Mutating a minibinder against a minor tail protein

The target is a minor tail protein, or possibly one domain of it. The binding site is built mostly from strands, with loops alongside, and offers both greasy surfaces rich in aromatic residues and charged patches dominated by arginine. The binder is a 63-residue miniprotein that lays two helices against this site.

Target sequence: MNNRAVLTDHTIVEWISPKGERVRLSGAKKTAPPELGAWLSTGGIDGIGHLDVKALFDAAARQWGEDYVGETLDHAELDVPLFILGANPDDFRRRVEHLRTLIRRHEVGWLAVYTNSTGWRWVAARLGHLKPTFPFDPSRTSAANFELMLIVEHPIPRAADHADSWKNTTNTGKGSVSIYPGPLWQAWPQFAFQGPGRLRLRYAGNDVDHPFTVLAGETILINTDEARPTIRSAKTGRNLWPLMKGRKYTHPVPEGEVTRVDITVAGGNTNTELWVICRQQYEGLL

Starting binder sequence: MADLDELLLKLFKQAFKLAKKRKKKKKDKKDKPDEDRKFFFIAITFELLFDDIQDDDLDRFDR

This is the structural model for those sequences.
């Protein structure tokens, strides 16, 4: 038995810029020497691994004041202490300048964390500030500690979406798919349905018989979000929601369990197909 | 507008392919962060496209 087996579950922390450039902040292995570049300072991994959704909401509430309670639930701050090391002062300055191009105030990037037990989890974030902890002379300094503060617009960490599909290959017009929204929060799934057929979905207290027929060669995109549900043709962009005649999705899928969606299609054929995607939400990045 | 909806549909199909591939390879594998990163980018792209579609609808109805 190796007590180090738990400690070899290497935690990888990356910043992903708005354009998709990846910056490794932790979890170096057999790659380039980890001392060059930007790295989480002492305590940074512990802070990221111990994030609490409630703590993120509480931090956001302090910023908005009393009149905008709804927005405080959507905004939090995350402190990410960094150590940046260059080979020499010019290299150090170049690395700091490059990092400033990747973490933007006006464009969303992502702070992502990976372990073997959790897979990737991430939050979307923008630059709050990136400041050296202590003043330094840039012509003489090859290393410095920085305070990175990120503004987290949706402070609930995400994991890979749960996805499933069904195709009417037996031409019975009946089937099922599964949904799992993660262990912590309920979620509203999204569907895509390829006609021909009239779609009925039953799951988690919903029974939605869409009162229109989707034509062969047409696919509709369904967002079940209670606040802003939409149904749109993938080909034309036409909004089909008015055709629902008051029918709607009334229940999210509950957290912590797999929900089966029962599918019934009237007037389908063997090309009739349904896909489902559902976000998975977690209380922490670890 | 119709181009964004078609892209969303392609992303639905890609998400399924990746999820099915992951279930077939359901084995305790260490150090697969590069392979699993695709799920992350797909999820982000879904959210961005849904937001763009909704914003576009609001712009059309406002004027």
């Amino acid at each position: 038995m190796n007590n180090r087996a738990v400690l070899t579950d290497h935690t990888i922390v990356e910043w992903i810029s708005p354009k998709g450039e990846r910056v490794r902040l932790s979890g170096a292995k057999k790659t380039a020497p980890p001392e060059l570049g930007a790295w989480l300072s002492t305590g940074g991994i512990d802070g990221i691994g111990h994030l609490d959704v409630k703590a993120l909401f509480d931090a956001a509430a302090r910023q908005w004041g009393e009149d905008y309670v709804g927005e405080t639930l959507d905004h939090a701050e995350l402190d990410v202490p960094l150590f940046i090391l260059g080979a020499n002062p010019d290299d150090f300055r170049r690395r700091v300048e490059h990092l400033r191009t990747l973490i933007r105030r006006h464009e969303v990037g992502w702070l992502a964390v990976y372990t073997n037990s959790t897979g990737w989890r991430w939050v979307a974030a923008r630059l709050g500030h990136l400041k050296p902890t202590f003043p330094f002379d840039p012509s003489r300094t090859s290393a410095a500690n920085f305070e990175l503060m990120l503004i987290v617009e949706h402070p609930i960490p995400r994991a890979a979406d749960h996805a499933d599909s069904w195709k009417n290959t037996t031409n019975t017009g009946k089937g099922s798919v599964s949904i799992y929204p993660g262990p912590l929060w309920q979620a509203w799934p999204q569907f895509a349905f390829q006609g021909p057929g009239r779609l009925r979905l039953r799951y988690a207290g919903n029974d939605v018989d869409h009162p229109f027929t989707v034509l062969a060669g047409e696919t509709i995109l369904i967002n079940t979000d209670e606040a802003r549900p939409t149904i749109r043709s993938a080909k034309t962009g036409r909004n089909l929601w008015p055709l629902m005649k008051g029918r709607k999705y009334t229940h999210p899928v509950p957290e912590g369990e797999v929900t089966r969606v029962d599918i019934t299609v009237a007037g389908g054929n063997t090309n009739t197909e349904l896909w489902v995607i559902c976000r998975q939400q977690y209380e922490g990045l670890l | 507008m119709a181009d964004l909806d078609e892209l969303l549909l392609k992303l639905f199909k890609q998400a399924f392919k990746l999820a099915k591939k992951r279930k077939k390879k359901k084995k305790d594998k260490k150090d697969k962060p590069d392979e699993d990163r695709k799920f992350f980018f797909i999820a982000i792209t879904f959210e961005l496209l849904f937001d763009d579609i909704q914003d576009d609808d609001l712009d059309r109805f406002d004027r």

Every structure and binding outcome here is a computational prediction, and none is measured. Each variant is made from the best design so far, called the reference, and compared with it. Mutations are always in the binder, and target residues are identified as such.

The first variant is R22->H + P33->F + F39->R. Binder R22, in helix 1, only grazes target A160. In helix 2, P33 rests against target I12 and Y114, with a backbone hydrogen bond to target W120, and F39 leans on target A160. With these mutations, the complex is predicted to form more readily. H22 has no lasting contact, while F33 lies against target I12, Y114 and W120. R39 keeps the contact with target A160 and adds a hydrogen bond to the backbone of target D161. Nearby, binder K32 gains a hydrogen bond to the backbone of target N116, and binder D36 and F40 reach target Y114 and W120, respectively. An aromatic ring plausibly suits this aromatic patch, though no single mutation can take the credit. All three are carried forward.

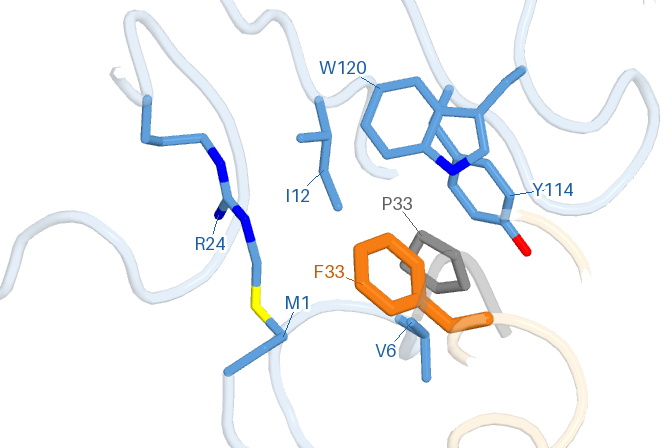
P33->F, with the old side chain in gray, the new one in orange and target residues, including I12, Y114 and W120, in blue. Only one of the repeated predictions is pictured each time, with dashes for its possible hydrogen bonds; the text counts only contacts that most of the models share.

Next comes F33->W + A43->R. F33 occupies the patch just described, and A43, further along helix 2, sits against target W122. Of the reference and this variant, the better predicted binder is the reference, by a wide margin. The variant yields no reliable bound structure, so there are no new contacts to read. Both mutations add bulk at the interface, and crowding at either position is a possible cause. Neither is kept.

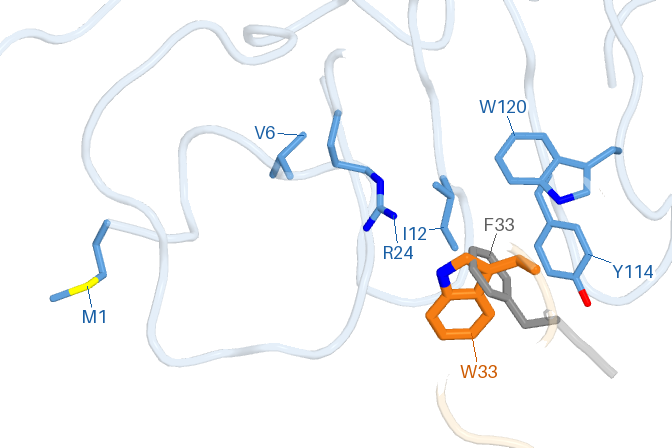
F33->W, shown with target I12, Y114 and W120.

D5->L + L9->I changes the start of helix 1. D5 touches target L221 and A234 and forms a salt bridge with target R232, while L9 contacts target T219, L221 and A234. The thing to know about this pair is that it strengthens the modelled interaction. L5 gives up the salt bridge but lies against target L221, R232 and A234, and I9 keeps the partners that leucine had. The likely explanation is that this largely nonpolar surface, which can include the hydrocarbon stem of an arginine, suits leucine better than a carboxylate, although I9 may also contribute. This variant becomes the reference.

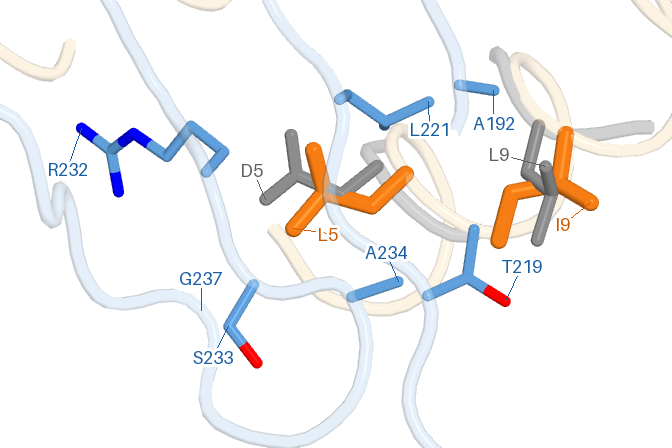
D5->L + L9->I, shown with target T219, L221, R232 and A234.

In F16->I + K32->A, the helix 1 residue F16 starts out against target D164 and S165, and K32 holds its hydrogen bond to the backbone of target N116. The pair appears detrimental to predicted binding. I16 retains the old partners and also reaches target A163 and W275, whereas A32 loses the hydrogen bond and merely brushes target Y114. Binder D36 also loses a hydrogen bond to target Y114. A flat ring may fit position 16 better than a branched side chain, but the contacts do not settle the cause. The reference stays.

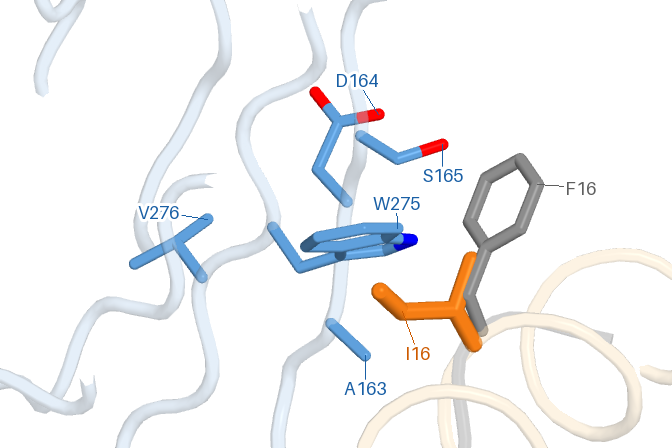
F16->I, shown with target A163, D164, S165 and W275.

F46->I + D57->E alters the later part of helix 2, where F46 contacts target Q190 and I277 and D57 forms a salt bridge with target R232. The predicted affinity class for this pair is improved. I46 touches only target I277. E57 keeps the salt bridge, settles against target T230 and R232, and gains a hydrogen bond to target N239, while binder Q54 gains one to target D225. Glutamate's extra methylene probably lets the same charge reach more partners, though the effect of I46 cannot be separated out. Both mutations enter the reference.

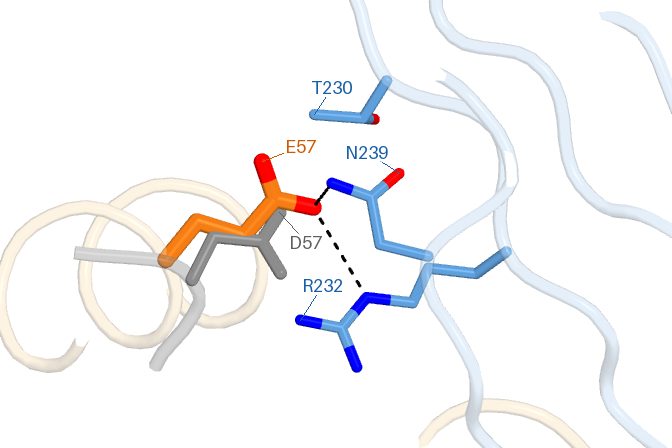
D57->E, shown with target T230, R232 and N239.

The next variant is F12->A + E47->D. F12, in helix 1, nestles among target Q190, F191, A192, L221, W275 and I277, and E47, in helix 2, pairs with target R158. After these mutations, the complex is expected to form far less readily. A12 reaches only target I277, and binder I9 loses touch with target L221. D47 still forms a salt bridge with target R158 and adds one with target R279. Since the charge pairing survives, the emptied pocket at position 12 is the more likely cause. The variant is dropped.

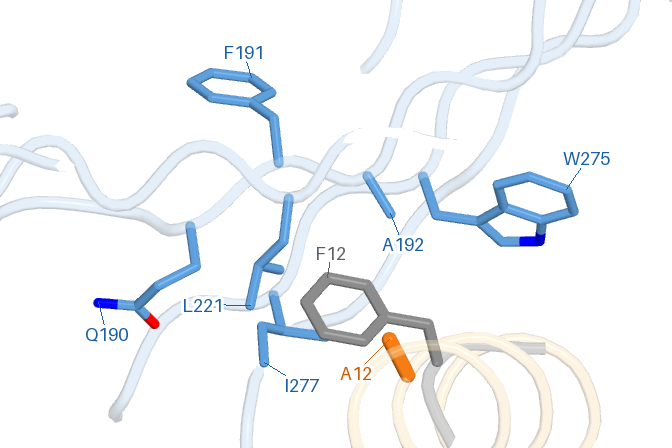
F12->A, shown with target Q190, F191, A192, L221, W275 and I277.

F40->M + L58->E changes two helix 2 residues. F40 lies against target I16, A112, W120 and W122, and L58 against target R228. Between the reference and this variant, the predictions favor neither. M40 reaches the same partners, suggesting that a flexible nonpolar chain can stand in for the ring. E58 adds a salt bridge with target R228, but the hydrogen bonds from binder D36 to target Y114 and from binder Q54 to target D225 disappear, perhaps offsetting it. The reference is unchanged.

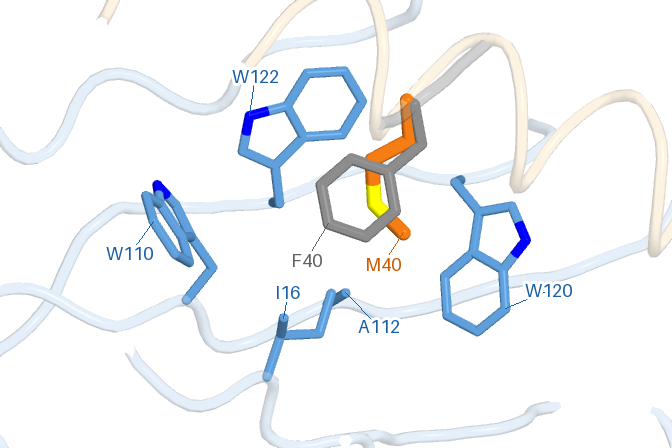
F40->M, shown with target I16, A112, W120 and W122.

F40->M + A43->T combines the same replacement of F40 with a mutation of the alanine beside target W122. This pair leaves the modelled interaction about where it was. M40 again keeps its partners, and T43 stays against target W122 while hydrogen bonding to the backbone of target D161. Binder R39 loses its own bond to that backbone, so one polar contact may simply replace another. Neither mutation is adopted.

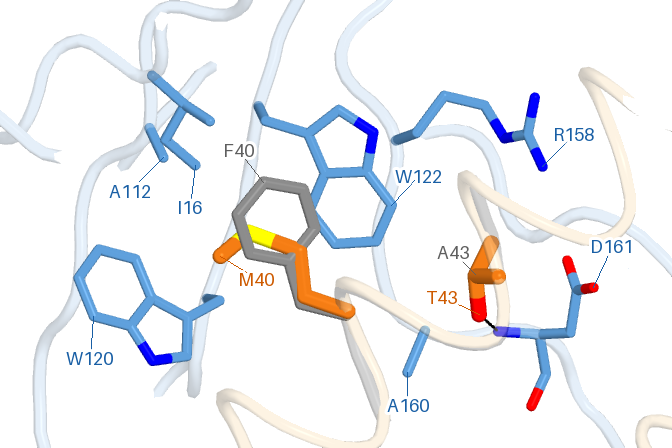
F40->M + A43->T, shown with target I16, W120, W122 and D161.

R37->D + F40->M reverses a charge one turn from F40 and its nonpolar patch. Binder R37 forms a salt bridge with target E14, touches target R22 and W120, and lies near the like charges of target R22 and R24. The combination appears inconsequential for predicted binding. D37 pairs with target R22 instead and hydrogen bonds to target W120, while M40 no longer reaches target A112. Because the target offers both charges here, either sign can apparently find a partner. The reference stands.

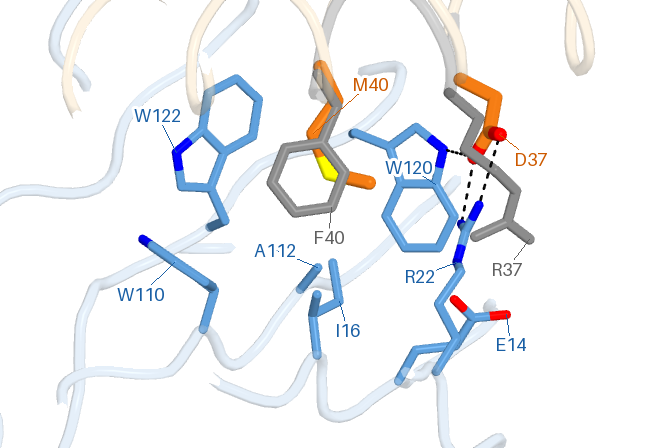
R37->D + F40->M, shown with target E14, I16, R22, W120 and W122.

L8->A + L18->Q + A19->V lies entirely in helix 1. L8 rests against target L221, L18 has no persistent target contact, and A19 just skims target A163. Predicted affinity for this variant falls in the compromised class. A8 scarcely reaches target L221, Q18 stays off the target, and V19 makes fuller contact with target A163. Losing the leucine's nonpolar contact is a plausible cause, but crowding by valine or an effect on the binder's own fold is also possible. The variant is set aside.

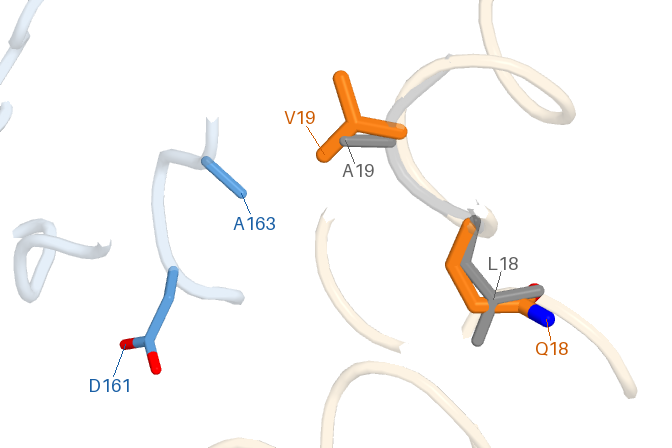
L18->Q + A19->V, shown with target D161 and A163.

A43->T + L58->E revisits the alanine against target W122 and the leucine against target R228. With both mutations, the complex is predicted to form about as readily as before. T43 again hydrogen bonds to the backbone of target D161, and E58 again pairs with target R228. Meanwhile, binder Q54 loses its bond to target D225, and binder F50 and F16 lose touch with target N223 and A163, respectively. New polar contacts may gain little when others are given up, and the reference remains.

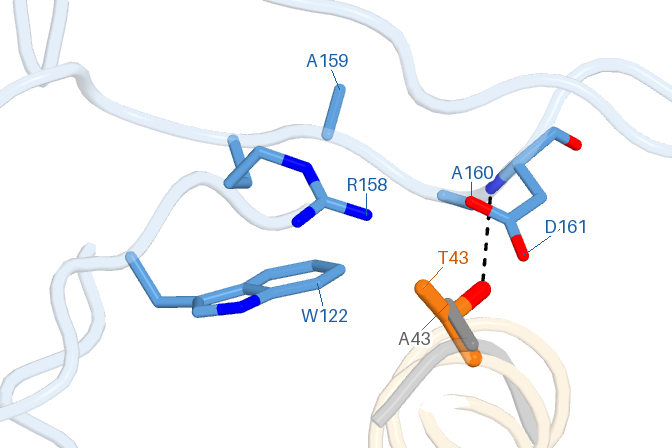
A43->T, shown with target W122, A160 and D161.

In K29->G + L58->N, the old residues are K29, which only brushes target N116, and L58, beside target R228. Neither the reference nor this variant emerges as the better predicted binder. G29 and N58 make no sustained contact with the target, which suggests that the original side chains add little. The mutations are not retained.

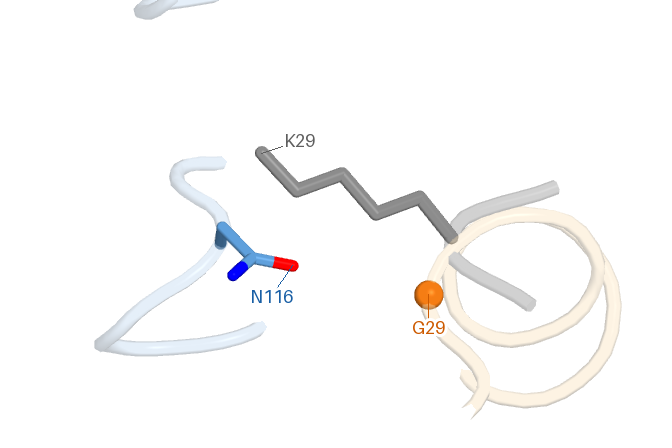
K29->G, shown with target N116.

K32->I + R60->A removes two positive charges from helix 2. K32 hydrogen bonds to the backbone of target N116, and R60 sits near the like charge of target R232. The modelled interaction is essentially unchanged. I32 loses the bond and only grazes target Y114, A60 makes no lasting contact, and binder D36 shifts from target Y114 to W120. The bond from K32 thus seems dispensable, which points to F16->I as the likelier cause of the earlier predicted loss, unless relieving repulsion at position 60 masks a cost here. The reference is kept.

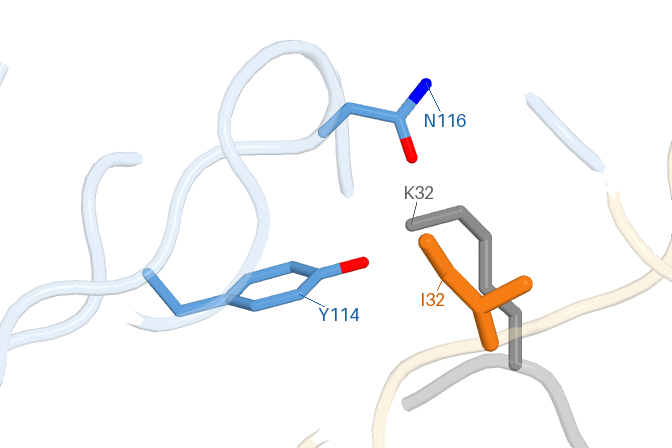
K32->I, shown with target Y114 and N116.

E6->Q + R37->K changes E6, which lightly touches target A234 from helix 1, and R37, the salt bridge partner of target E14. The pair appears to make little difference to predicted binding. Q6 gains a hydrogen bond to the backbone of target A234. K37 loses the salt bridge but stays against target R22 and W120. As with aspartate at this position, the pairing with target E14 does not seem essential. Neither mutation is carried forward.

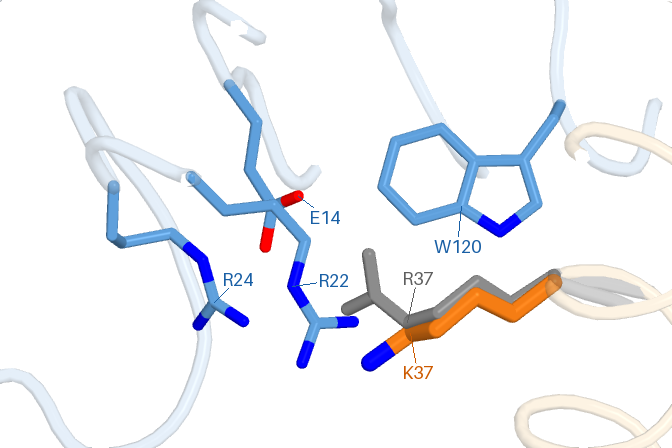
R37->K, shown with target E14, R22, R24 and W120.

The best design overall is therefore the reference carrying D5->L + L9->I + R22->H + P33->F + F39->R + F46->I + D57->E. It is predicted to bind far better than the starting design, and its interface is modelled with confidence.

Final binder sequence: MADLLELLIKLFKQAFKLAKKHKKKKKDKKDKFDEDRKRFFIAITIELLFDDIQDDELDRFDR

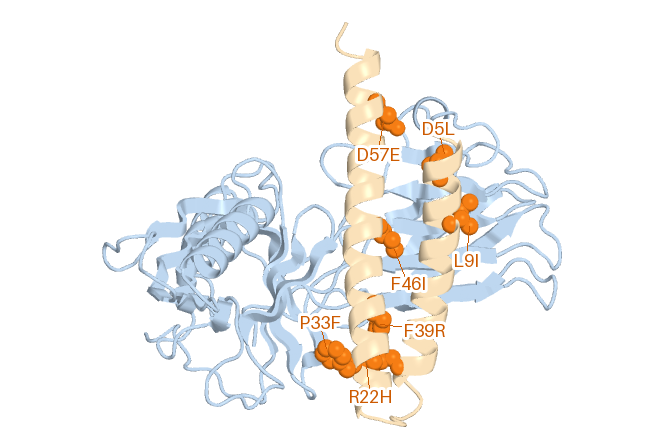
The final complex, with the target in pale blue, the binder in pale orange and the side chains that differ from the start as orange spheres.

The predictions favor a binder that covers the target's nonpolar surfaces with both helices. On helix 1, they favor phenylalanine at position 12, in the pocket bounded by target F191, L221, W275 and I277. Aliphatic side chains at 5, 8 and 9 cover the surface around target L221 and A234, and phenylalanine at 16 lies beside target D164 and S165. On helix 2, they favor phenylalanine at 33 against target I12, Y114 and W120, phenylalanine or methionine at 40, and a small residue such as alanine or threonine at 43, beside target W122. The best design also has arginine at 39 reaching the backbone of target D161, isoleucine at 46 against target I277, and glutamates at 47 and 57 facing target R158 and R232.

Positions 29, 37 and 58 look tolerant, and extra polar contacts at 6, 43 or 58 bring no clear predicted gain. The predictions argue most strongly against the variants that shrink position 12 or enlarge 33 and 43 together, and more moderately against those that trim 8 or replace the ring at 16. Because mutations were made in groups, each preference at a single position remains an inference.